# Mutating a minibinder against S-adenosylmethionine decarboxylase proenzyme

The target is S-adenosylmethionine decarboxylase proenzyme from Alphaproteobacteria.

Target sequence: MRVHTGLWRGTGAMENSNFAPLSDVVVDGPESEPGHEYLLHHQGGFFAGRHLLVDIWDGENLSNIDVIDAALRRGAEESGATLLHVHLHEFSENGGISGVAVLAESHISIHTWPEWGYAAVDLFMCGETDPMKGAEILREAFKPGRLEISDHYRGRIR

Starting binder: SEREREREFARRSRSNMQELVEALEAGEMTREIFLILAQTLVAGMARAFGFPDFHFGENGEYELDFDLIDDDFIDEVFDDLFDTIDEYRRR

A model of the two together, with the target as the first chain:
Amino acid sequence: MRVHTGLWRGTGAMENSNFAPLSDVVVDGPESEPGHEYLLHHQGGFFAGRHLLVDIWDGENLSNIDVIDAALRRGAEESGATLLHVHLHEFSENGGISGVAVLAESHISIHTWPEWGYAAVDLFMCGETDPMKGAEILREAFKPGRLEISDHYRGRIR
Amino acid sequence: SEREREREFARRSRSNMQELVEALEAGEMTREIFLILAQTLVAGMARAFGFPDFHFGENGEYELDFDLIDDDFIDEVFDDLFDTIDEYRRR
Repeated sequence: MRVHTGLWRGTGAMENSNFAPLSDVVVDGPESEPGHEYLLHHQGGFFAGRHLLVDIWDGENLSNIDVIDAALRRGAEESGATLLHVHLHEFSENGGISGVAVLAESHISIHTWPEWGYAAVDLFMCGETDPMKGAEILREAFKPGRLEISDHYRGRIR
Repeated sequence: SEREREREFARRSRSNMQELVEALEAGEMTREIFLILAQTLVAGMARAFGFPDFHFGENGEYELDFDLIDDDFIDEVFDDLFDTIDEYRRR
């Protein structure tokens, strides 16, 4: 079987894009609607999940498997997520690590490039969770010189 | 040089993906775990090259087909990704 990768494209709309710190995204307050208590309400829409993209620059501990394991577990716990499993893979060169904390219907994942002091993190969470608390655990663990967060709401219901 | 660092970053990323594929083929992870790790790698690499907000989902609509991971997978994914990055940078 082969990978059909014909959808690897950037959008043309990205021409005017900059990294924007989505920590400044305006979020409407919670609104009560029957049958939507488990959904995220944002800007007039309802969503199944929230996805934080976290870029860690000039980070420490990016090749330390014990620190990464603890950060994923604590990140899940502090976010209020239910942790099911942690899987880590150590790469054979230069100490890079890829990892995932599998949550009940979501995940926290990381990939590190220690030689460049860079790590990419996904915090994707559903239900009554707060992934920003998980991001704070990552900041404490990796002590970045620069941290960038993009905040996305996914699985739009309406 | 900056070009040398970018080439080595890309080479490292490709090597890392190769190891993830090998681990999947050896039964060391499930296909679900592999997809998460691979997507985190590819999206992180793209963002590090300055392609902001790259992620799988509604914006940018990038998708990996799990049923078709084979010997050509890495080449196809990375060739498409670098073509996309090169197009973005020429603007």

All structures and effects on binding here are a prediction model's estimates, not measurements.

## Round 1: N16R+F56I

With N16R+F56I, the binder is predicted to hold the target about as before. In helix 1, R16 keeps asparagine's contacts with target F91 and H111, and its longer, charged side chain reaches W113 and forms a salt bridge with target E115. Loop residue 56, however, leaves target W8 as the binder repositions. Gain and loss may cancel, and the starting design remains the baseline.

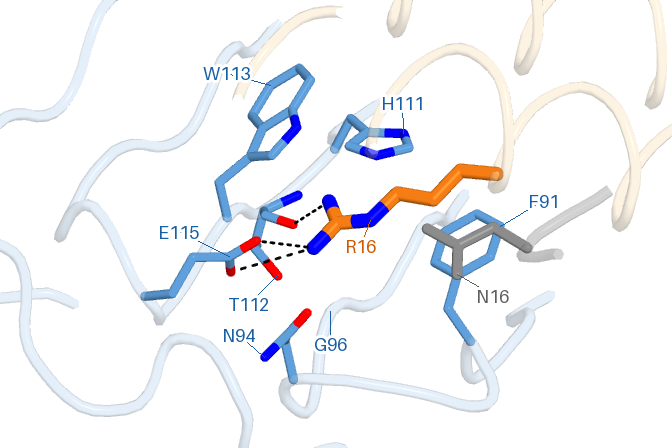
N16R near target F91, H111, W113 and E115, with the old side chain gray, the new one orange and target residues blue. Here and below, any dashes link polar atoms that lie close in one sampled model; the text goes by what most predictions agree on, which may be fewer bonds.

## Round 2: T40S+Y62F

Once T40S+Y62F is introduced, the predicted interaction is essentially unaltered. In helix 2, T40 lies against target S109 and I110 and hydrogen-bonds to S109 and D122. The smaller serine bonds to target H111 instead, while binder N16 loses that partner. Loop residue 62 leaves target W8 and only grazes H4. Neither mutation is kept.

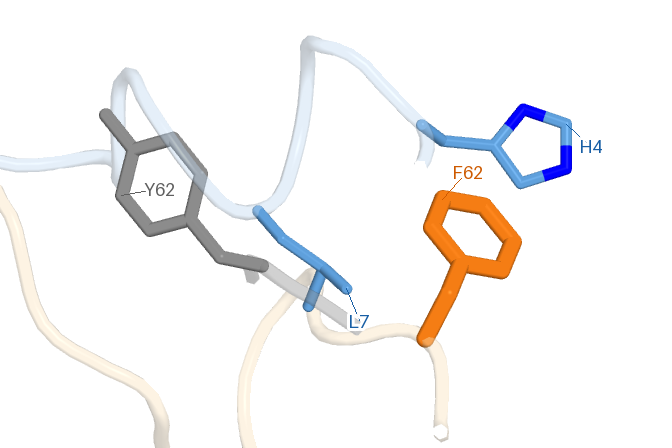
Y62F near target H4 and L7, with the old binder overlaid on the new pose.

## Round 3: L20Y+Y62A

L20Y+Y62A is predicted to be neutral for binding. In helix 1, Y20 retains leucine's packing against target H89 and F91, and its hydroxyl allows hydrogen bonds to S98 and H111. A62 trades target W8 for T5, suggesting that an aromatic ring is dispensable in this loop position. The baseline stands.

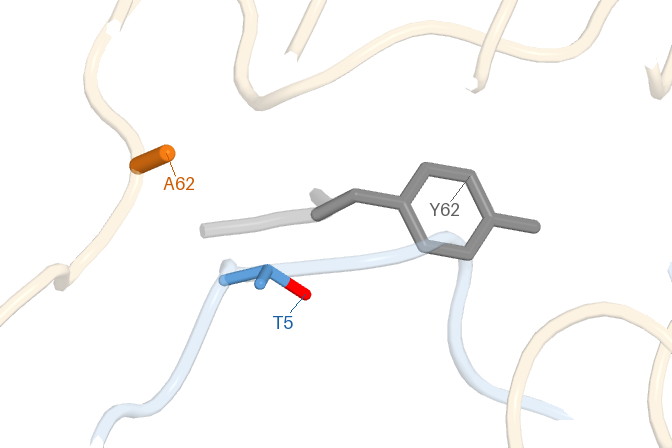
Y62A beside target T5, with the old binder overlaid on the new pose.

## Round 4: R12T+R47S

The R12T+R47S variant is expected to bind much like the baseline and is set aside. Binder R12 forms salt bridges with target E93 and E115, whereas the short threonine touches only N94. In helix 2, S47 replaces a salt bridge to target D55 with a hydrogen bond. These charge pairs may contribute little, or new contacts may compensate, such as binder R5 against target W116.

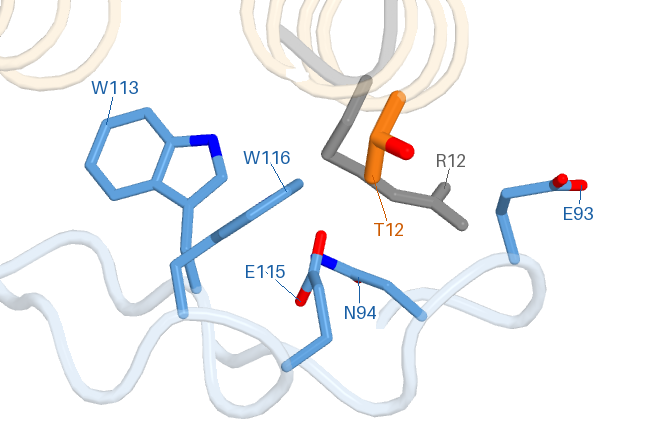
R12T among target E93, N94, E115 and W116.

## Round 5: G44A+D80W

Once G44A+D80W is introduced, the modelled interaction stays about as strong. In helix 2, G44 makes a backbone hydrogen bond to target Y118, while alanine, with its added methyl, rests against W113 instead. In helix 3, W80 still touches target W8 but loses aspartate's hydrogen bond to T5. The extra hydrophobic surface brings no net benefit, and the baseline is unchanged.

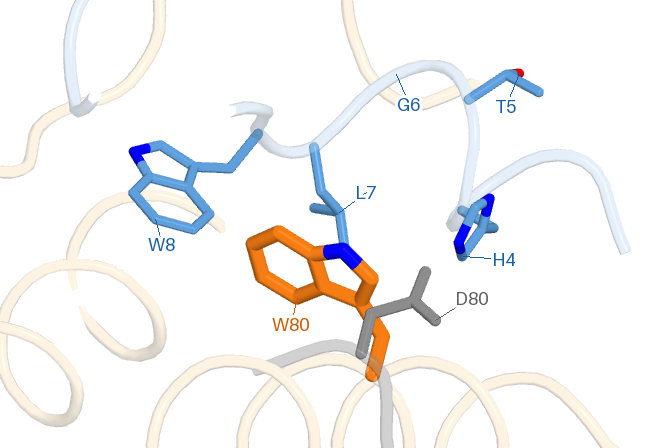
D80W near target T5 and W8.

## Round 6: F9L+F51L

F9L+F51L is computed to be neutral for binding. In helix 1, F9 nestles among the target aromatics W113, W116 and Y118. Leucine keeps W116 from that group and picks up E115. Loop residue 51 loses its hold on target M14. The contacts do not explain why these losses are tolerated, and both phenylalanines stay.

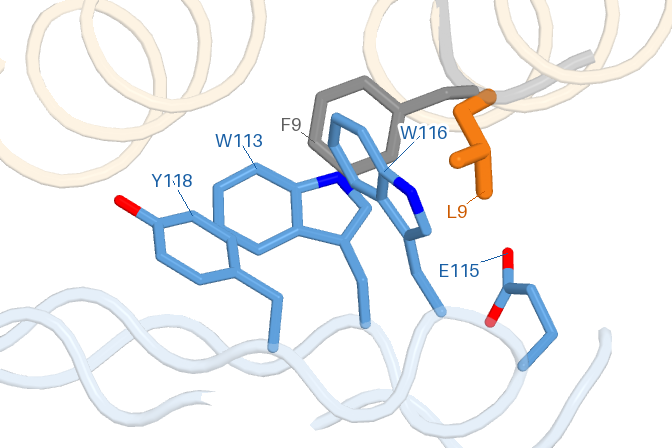
F9L beside target W113, E115, W116 and Y118.

## Round 7: L37Y+L41R

With L37Y+L41R, the binder is predicted to hold the target more loosely. In helix 2, L37 lies on the target strand S98, G99 and V100, and L41 covers H111. Y37 adds hydrogen bonds to target H87 and S98, while R41 reaches F91, W113 and S98. Meanwhile, binder E8 and R12 pull away from target W116.

The larger side chains may crowd the interface, or burying arginine's charge may cost more than the new bonds repay. Neither mutation can be blamed alone, and both are discarded.

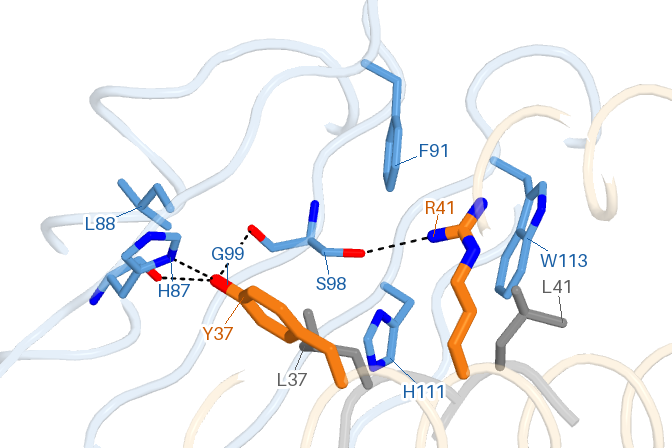
L37Y+L41R among target H87, F91, S98, H111 and W113.

## Round 8: A23L+L68M

Once A23L+L68M is introduced, the predicted interaction changes little. In helix 1, the longer L23 settles against target H89, which alanine only brushes, but binder L20 loses that contact. Loop residue 68 gives up its packing and backbone hydrogen bonds with the target's N-terminus, suggesting that this attachment matters little. The baseline stands.

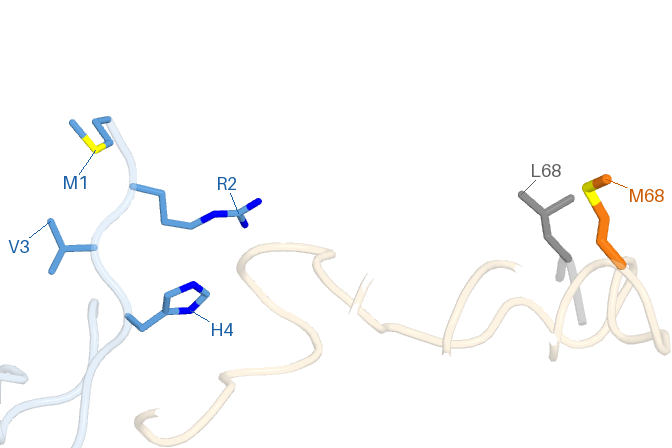
L68M near target M1, R2 and V3.

## Round 9: I33V+E58P

I33V+E58P is predicted to be favorable for binding and becomes the baseline. In helix 2, valine is one carbon smaller than isoleucine but still meets target H87 and V100. Loop residue E58 has no lasting partner, and P58 only skims target R154. The binder sits differently, but the contacts offer no clear explanation. Proline may stiffen the loop in a useful shape, though its effect is not isolated.

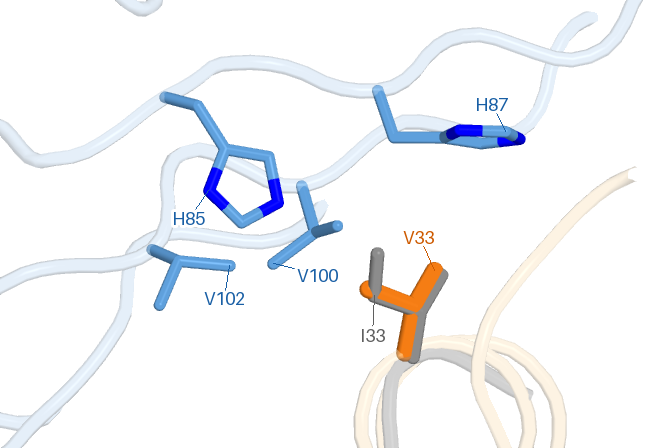
I33V beside target H87 and V100.

## Round 10: E8D+L68Q

The E8D+L68Q variant is expected to bind about as tightly as the new baseline and is not kept. In helix 1, the shorter D8 still reaches target W116. Binder residue 68 is now away from the target as either leucine or glutamine. Binder R11 loses its salt bridge with target E93, apparently at little cost.

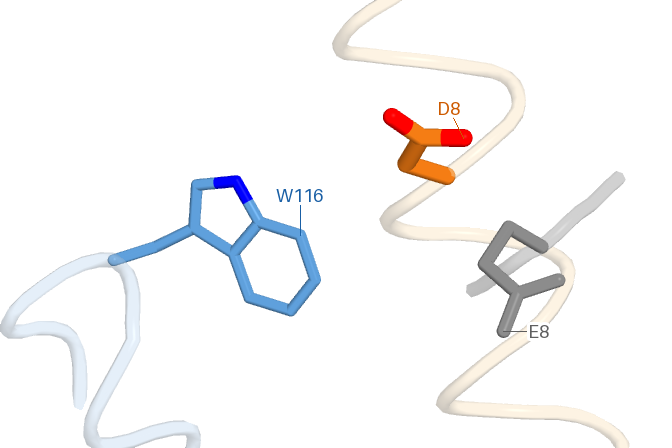
E8D beside target W116.

## Round 11: R31Q+F66E

Once R31Q+F66E is introduced, the predicted interaction strengthens, and both mutations join the baseline. Neither position 31 in helix 2 nor loop position 66 keeps contact with the target, before or after. The binder resettles, however, and its R47 gains a salt bridge with target D122 and a hydrogen bond to the V121 backbone. The benefit is probably indirect, through the binder's shape or its more negative charge, and cannot be assigned to either mutation.

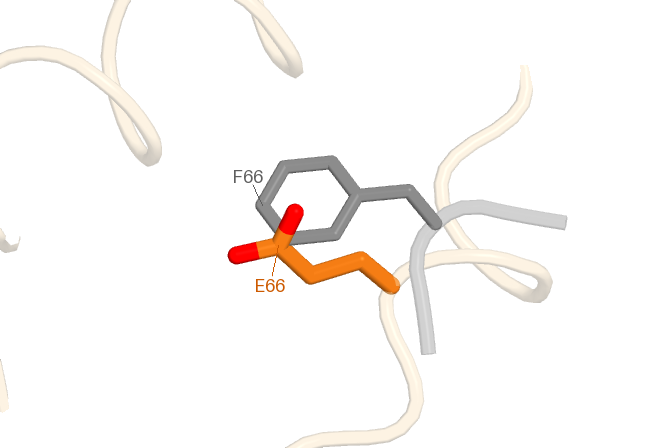
F66E, with no target residue close enough to be drawn.

## Round 12: E2Q+V33D

E2Q+V33D is predicted to be neutral for binding. Q2, at the start of helix 1, makes a new contact with target G6. D33 stays against target V100 but exchanges H87 for a hydrogen bond to H85. That polar partner may explain why a charge can replace a hydrophobic residue here. The baseline keeps E2 and V33.

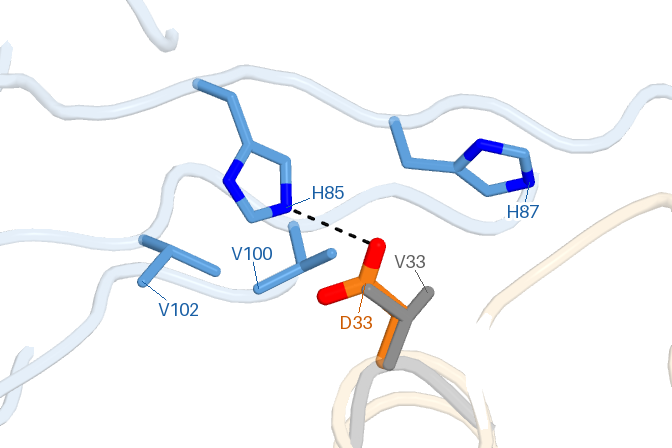
V33D among target H85, H87 and V100.

## Round 13: L37I+D70S

With L37I+D70S, the binder is predicted to hold the target far more loosely, and both mutations are dropped. I37 touches the same target residues as leucine, S98, G99 and V100, while loop position 70 has no stable partner in either form. The binder shifts, and its R47 loses target D122 and V121. Isoleucine branches closer to the backbone and may fit this strand poorly, although D70S could also disturb the binder's loop.

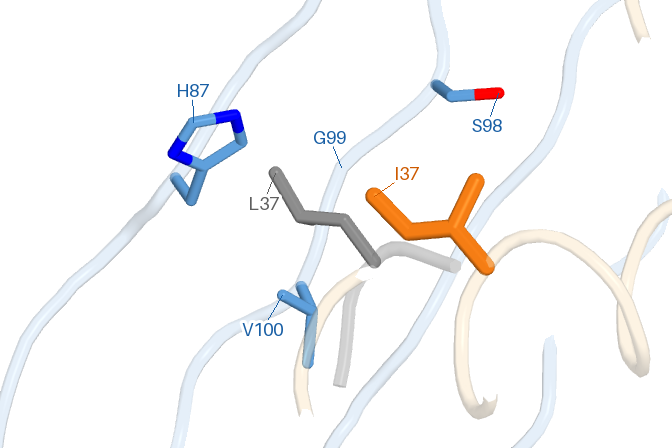
L37I against target S98, G99 and V100.

## Round 14: E6V+T40N

Once E6V+T40N is introduced, the modelled interaction remains about the same. In helix 1, V6 meets target W8, whereas glutamate only grazes L7. N40 preserves threonine's contacts with target S109 and I110, and its amide adds hydrogen bonds to D122 and the backbones of H111 and A120. Such bonds may merely replace those made with water. The baseline is retained.

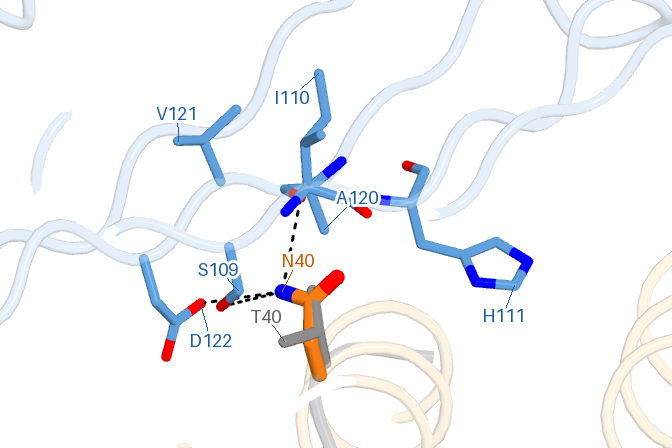
T40N among target S109, I110, H111, A120 and D122.

## Round 15: V33I+D70Q

V33I+D70Q is computed to be neutral for binding and is not adopted. The restored I33 meets target H87 and V100 just as valine does, and Q70, like aspartate, stays clear of the target. This hints that E58P matters more than I33V in round 9, and L37I more than D70S in round 13. Paired mutations leave both inferences uncertain.

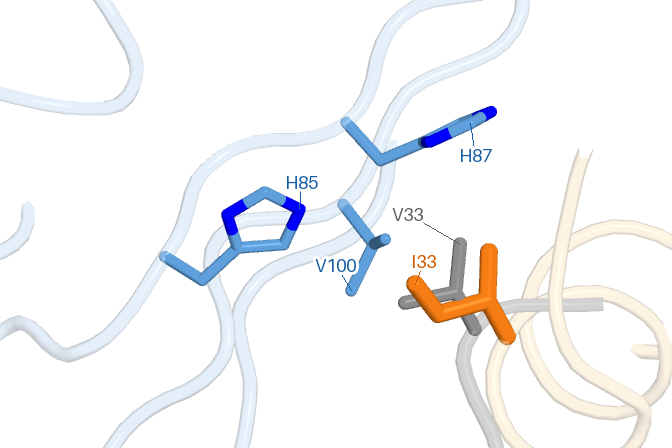
V33I beside target H85, H87 and V100.

## What the predictions favor

The best design carries R31Q+I33V+E58P+F66E. It is predicted to bind far better than the starting design, with a confidently modelled interface.

Final binder: SEREREREFARRSRSNMQELVEALEAGEMTQEVFLILAQTLVAGMARAFGFPDFHFGPNGEYELDEDLIDDDFIDEVFDDLFDTIDEYRRR

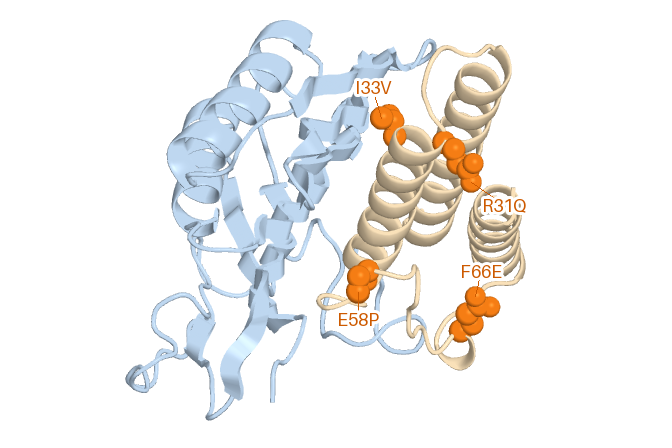
The final complex, with the target pale blue, the binder pale orange and side chains that differ from the start as orange spheres.

The predictions favor laying binder helix 2 across the target's sheet, with hydrophobic I36, L37 and L41 covering the surface around target V100, H107 and H111. Leucine is the safest choice at 37 and 41, since both variants that alter L37, one also carrying L41R, have weaker predicted binding. Position 33 accepts valine, isoleucine or aspartate, and position 40 suits a small polar residue. Binder R47 pairs with target D55 and D122. Its link to D122 appears with a predicted gain and vanishes with the largest loss, although serine is tolerated in the starting design.

Helix 1 supplies a more forgiving surface. It places a hydrophobic residue at 9 against target W116, a hydrogen-bonding residue at 16 by H111, and leucine or tyrosine at 20 against H89 and F91. Binder R12 complements target E93 and E115 but seems replaceable.

Both predicted improvements include a loop mutation with little or no target contact, so P58 and E66 are worth keeping with their partners V33 and Q31. The predictions argue against extra bulk, buried charge or branching near the backbone around positions 37 and 41, and against assuming that added hydrogen bonds mean tighter binding.